Researcher: The target is UPF0122 protein D3P08_15680 from Paenibacillaceae: MKENEPDALARTTRINLLFDFYESLLTEKQRTILTYYYHDDFSLGEIASEFGISRQAVYDNIKRAEGALESYEEKLSLLEKHERLMRLADKLEQDVNAIVTNEWDKRSLIEAIGQFRAAEGTAKEGGESSWQHLKA

The starting minibinder is: EMEGRRILLQVKAVLERGIENLKEKLARLEAEYKKAGSEKVKKQIEKTKEKLKRYKEMLERAKEILRN

Modeller: All structures and binding effects here are computed predictions, not laboratory measurements.

Researcher: Does the binder substitution L15V tend to improve or spoil binding?

Modeller: It is predicted to spoil it. L15, in the binder's first helix, rests against target L109, whereas the valine variant has no reliable placement. Leucine's extra reach may matter, and L15 stays.

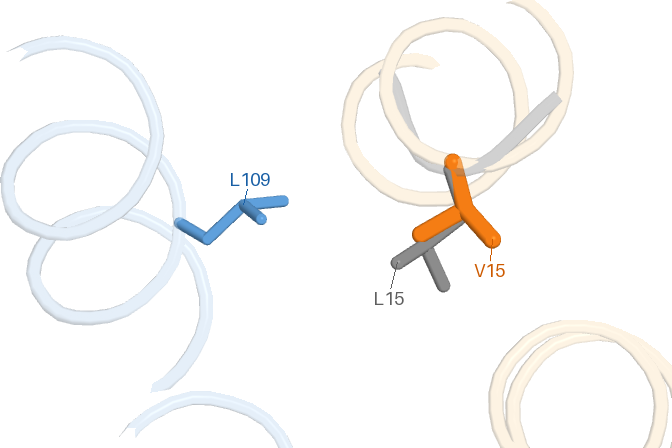
L15V beside target L109, with the old side chain gray, the new one orange and the target blue. These views use one predicted model apiece and draw its polar contacts as dashes; the text goes by what most predictions agree on, which may be fewer bonds.

Researcher: Does binding get worse or better with I65H?

Modeller: Far worse, the prediction says. I65, in the second helix, sits against target L85, L88 and F116. With histidine, no convincing complex forms, probably because a polar ring suits that greasy patch poorly.

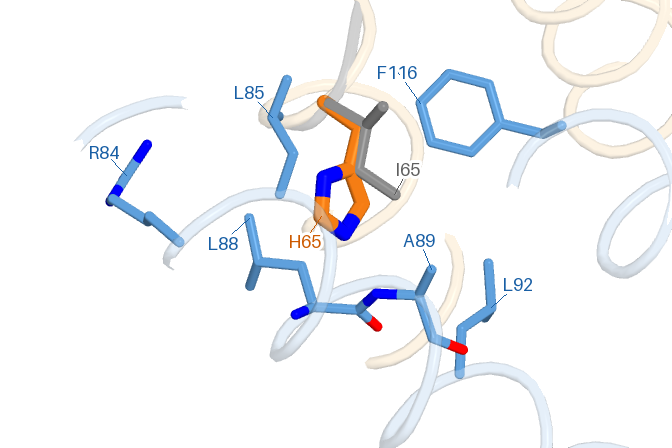
I65H laid onto the earlier pose, near target L85, L88, L92 and F116.

Researcher: Is V14W an upgrade or a downgrade?

Modeller: A large predicted downgrade. V14, in the first helix, meets target D105 and L109. Tryptophan leaves the binder's placement uncertain, which suggests too little room for its rings.

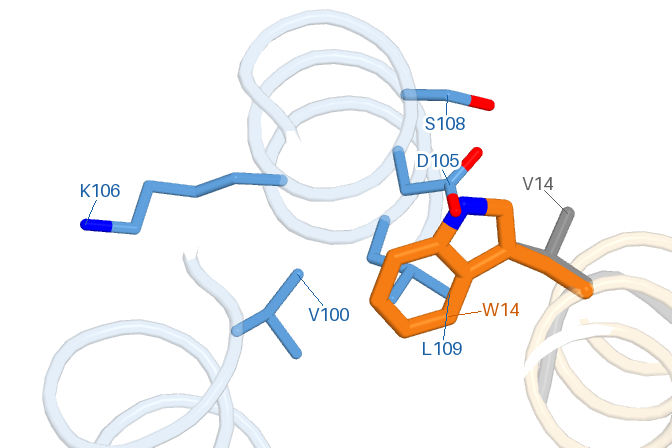
V14W laid onto the earlier pose, near target V100, D105, S108 and L109.

Researcher: Would E1S bind better or worse than the best design so far, still the starting one?

Modeller: Better in the prediction, so it is carried forward. Glutamate at the binder's N-terminus has no lasting contact, while serine hydrogen-bonds to target E120 through both backbone and side chain. Removing a negative charge near E120 may also help.

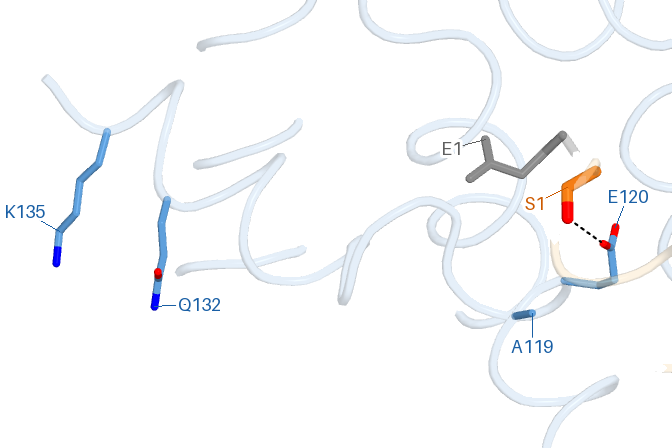
E1S with target A119, E120, Q132 and K135.

Researcher: Does S1N+V14N tend to improve or spoil binding?

Modeller: It is expected to spoil it badly. Binder S1 bonds to target E120, and binder V14 touches target D105 and L109, but the variant finds no dependable pose. A polar amide beside L109 could be costly, though the substitutions aren't tested separately.

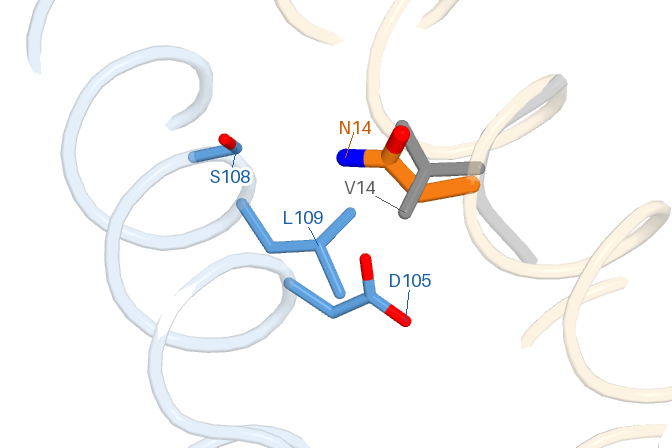
V14N laid onto the earlier pose, near target D105, S108 and L109.

Researcher: Does binding get worse or better with L8M?

Modeller: Better, by the prediction, and L8M joins E1S. Both side chains lie against target F116 from the first helix. Flexible methionine may fit the aromatic ring more comfortably, but the contacts alone don't explain the gain.

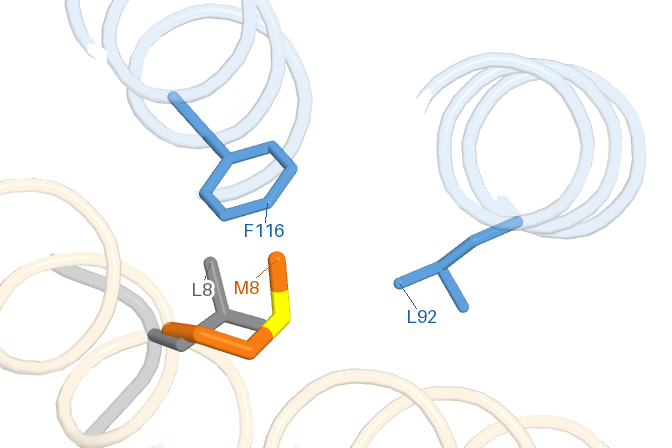
L8M with target L92 and F116.

Researcher: Is A62F an upgrade or a downgrade?

Modeller: A large computed downgrade. A62, in the second helix, only grazes target L92, and phenylalanine finds no stable partner. Binder L15, M58 and R61 also lose their contacts with target L109, V100 and L92, respectively. The ring seems to disturb the packing around it.

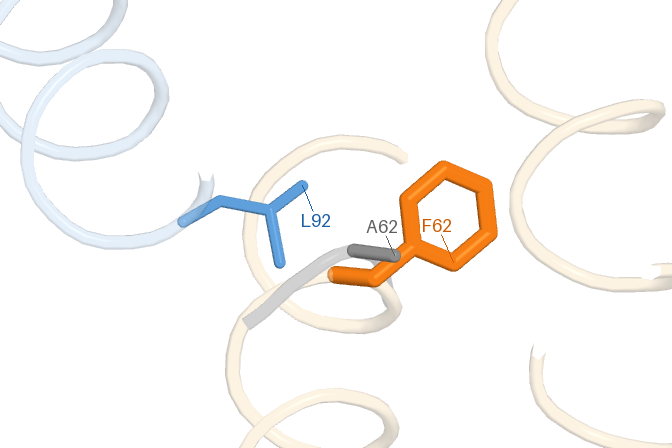
A62F beside target L92.

Researcher: Would E3D+E64Q bind better or worse than the best design so far?

Modeller: Neither; predicted binding is about the same, and both glutamates stay. E3, in the first helix, leans on target A119, and E64, in the second, on target L88. Both contacts fade with the substitutions, so they may contribute little.

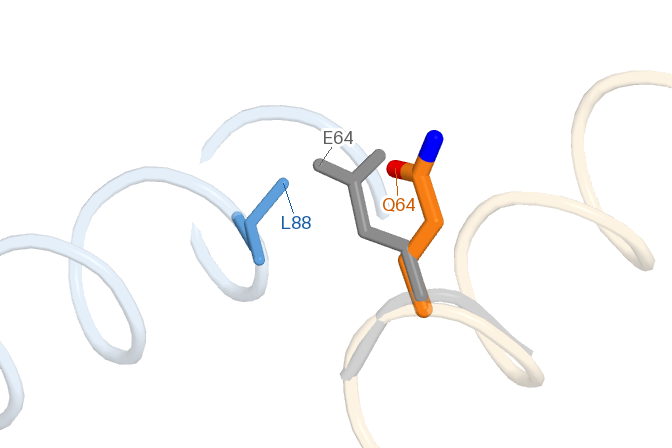
E64Q beside target L88.

Researcher: Does I7Q+R61K tend to improve or spoil binding?

Modeller: It is predicted to spoil it severely. I7, in the first helix, nestles against target A112, Q115 and F116. R61, in the second, touches target K91 and L92, close to that lysine's like charge. The variant has no trustworthy placement. Glutamine makes a hydrophobic contact polar and lysine keeps the positive charge, but the blame can't be divided.

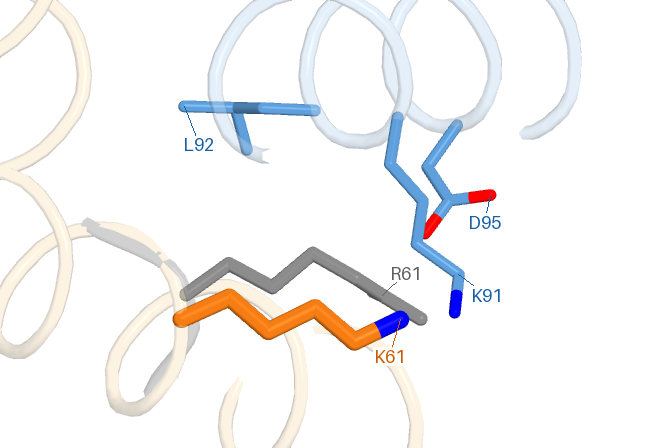
R61K laid onto the earlier pose, near target K91, L92 and D95.

Researcher: Does binding get worse or better with K51Q+R61T?

Modeller: Better, as modelled, so both join E1S and L8M. In the second helix, position 51 trades a hydrogen bond to target T101 for one to the backbone of target I99. Binder T61 sits against target L88 and L92, with no positive charge beside target K91. The new bond, reduced repulsion or both could be responsible.

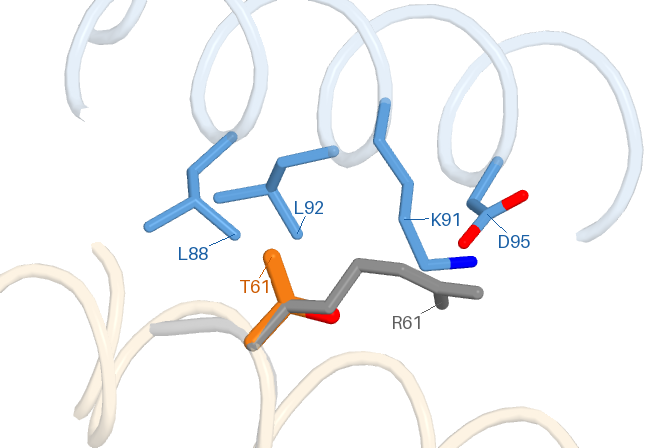
R61T with target L88, K91, L92 and D95.

Researcher: Is A62M an upgrade or a downgrade?

Modeller: A predicted downgrade. Like alanine, methionine only brushes target L92, while binder M8 shifts from target L92 to I113. As with phenylalanine, added bulk here appears to rearrange other contacts without earning a firm one itself.

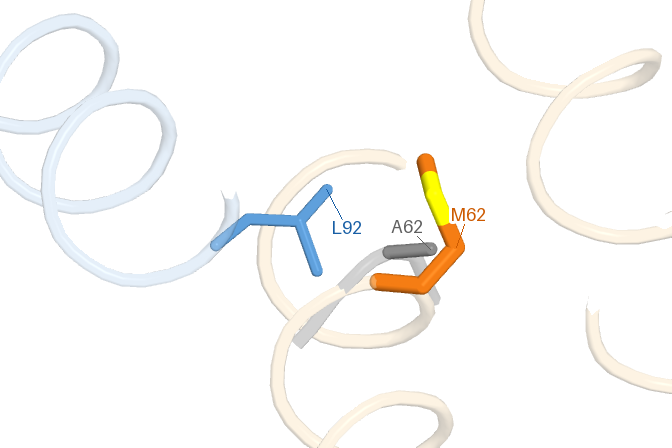
A62M beside target L92.

Researcher: Would N68Q bind better or worse than the best design so far?

Modeller: About the same in the prediction, so N68 stays. At the binder's C-terminus, asparagine hydrogen-bonds to target R84 and touches target L85. Glutamine lies against both, and its backbone bonds to target K81, apparently an even exchange.

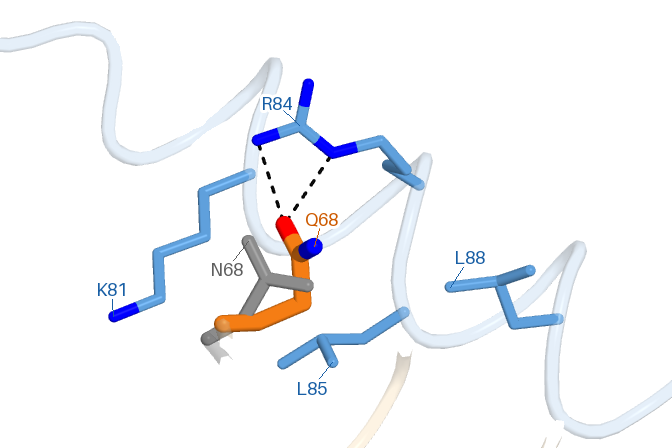
N68Q with target K81, R84, L85 and L88.

Researcher: Does M58A tend to improve or spoil binding?

Modeller: It is expected to spoil it. M58 reaches from the second helix into target L92, D95, V96, I99 and V100. Alanine merely skims L92, D95 and I99, probably leaving this largely hydrophobic site underfilled.

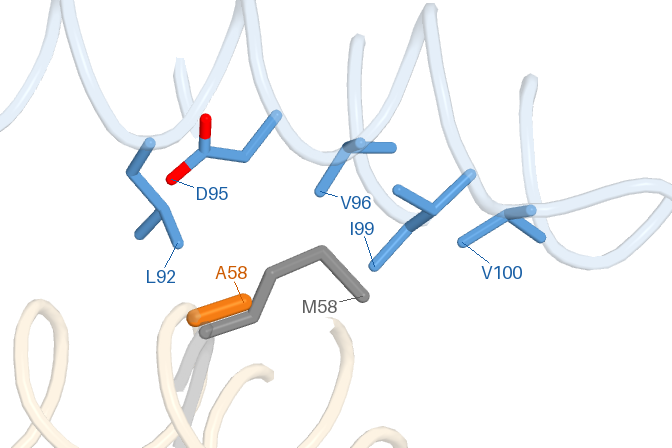
M58A with target L92, D95, V96, I99 and V100.

Researcher: Does binding get worse or better with E3W+L15R?

Modeller: Far worse, as computed. Binder E3 touches target A119, and tryptophan adds target Q115 and F116. Arginine gives up leucine's light contact with target L92 and L109. Binder V11 and V14 gain target L92 and V100, respectively, but binder S1 loses its bonds to target E120, and binder I7 loses target Q115. A charge facing leucines or a bulky ring near I7 could be shifting the interface; this trial can't say which.

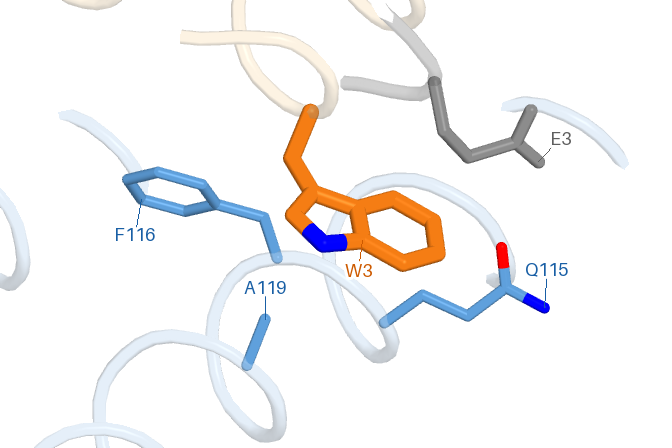
E3W with target Q115, F116 and A119, the old binder laid onto the new pose.

Researcher: Is Y55A an upgrade or a downgrade?

Modeller: A modelled downgrade. Y55, in the second helix, covers target I99. Alanine touches target W104 instead, and binder Q51 loses its bond to the I99 backbone. The ring may both bury I99 and steady that neighbouring bond.

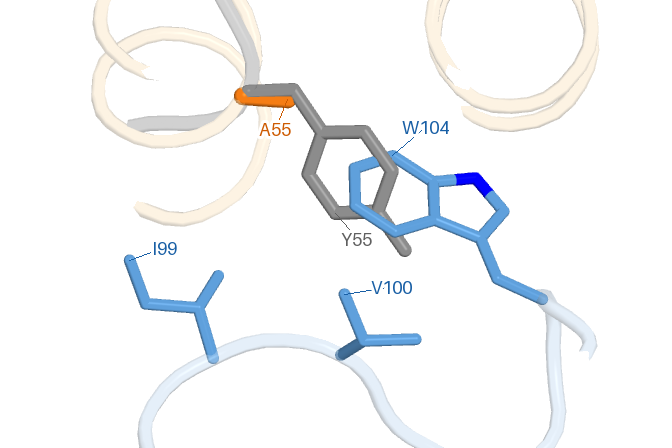
Y55A with target I99, V100 and W104.

Researcher: Would E3L bind better or worse than the best design so far?

Modeller: Neither; the prediction is about the same, and E3 stays. Leucine meets target A119 just as glutamate does, so a greasier side chain seems to add nothing here.

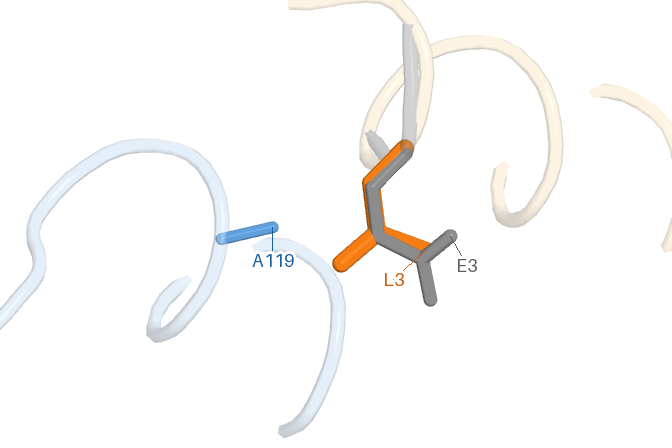
E3L beside target A119.

Researcher: Does V14A tend to improve or spoil binding?

Modeller: It is predicted to do neither, so V14 stays. Valine rests on target L109, which alanine hardly reaches. Set beside V14W, this suggests that staying small matters more here than making close contact.

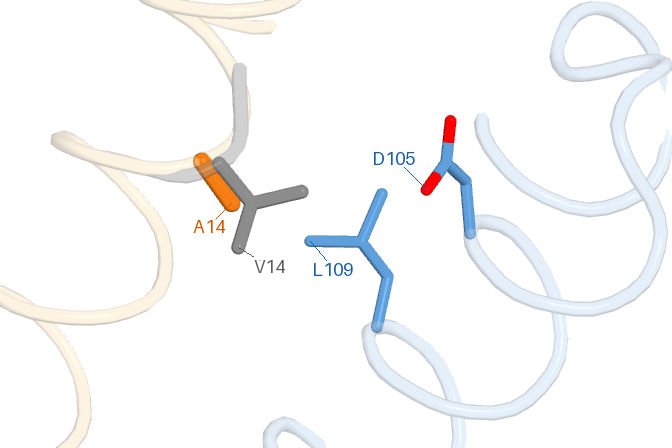
V14A with target D105 and L109.

Researcher: Which design is best overall?

Modeller: The one carrying E1S+L8M+K51Q+R61T, with a confidently modelled interface and far better predicted binding than the start: SMEGRRIMLQVKAVLERGIENLKEKLARLEAEYKKAGSEKVKKQIEKTKEQLKRYKEMLETAKEILRN

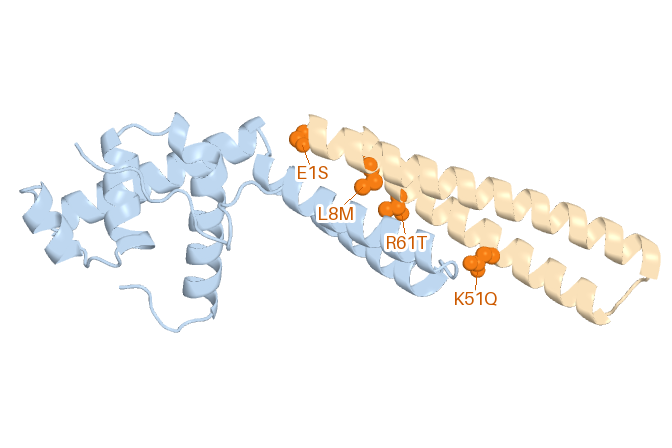
The final complex, with the target pale blue, the binder pale orange and side chains that differ from the start as orange spheres.

Researcher: What does this target want from a binder?

Modeller: The predictions favor a hydrophobic face spread over both binder helices. On the second, that means long, nonpolar M58 among target L92, V96, I99 and V100, aromatic Y55 over target I99, and aliphatic I65 against target L88 and F116. On the first, I7 and M8 meet target F116, and V11 and V14 meet target L109, though I7 and V11 are never varied alone. Methionine is preferred to leucine at position 8, and leucine to valine at 15.

Around that face, they favor neutral polar side chains: binder S1 bonding to target E120 and, as a pair, binder Q51 by the target's I99 backbone and binder T61 near target K91. Binder positions 3, 64 and 68 look more forgiving.

They disfavor bulk at binder positions 14 and 62, histidine at 65, and trimming 55 or 58 to alanine. Polar or charged side chains at 7, 14 and 15 also look risky, although that evidence comes only from paired substitutions.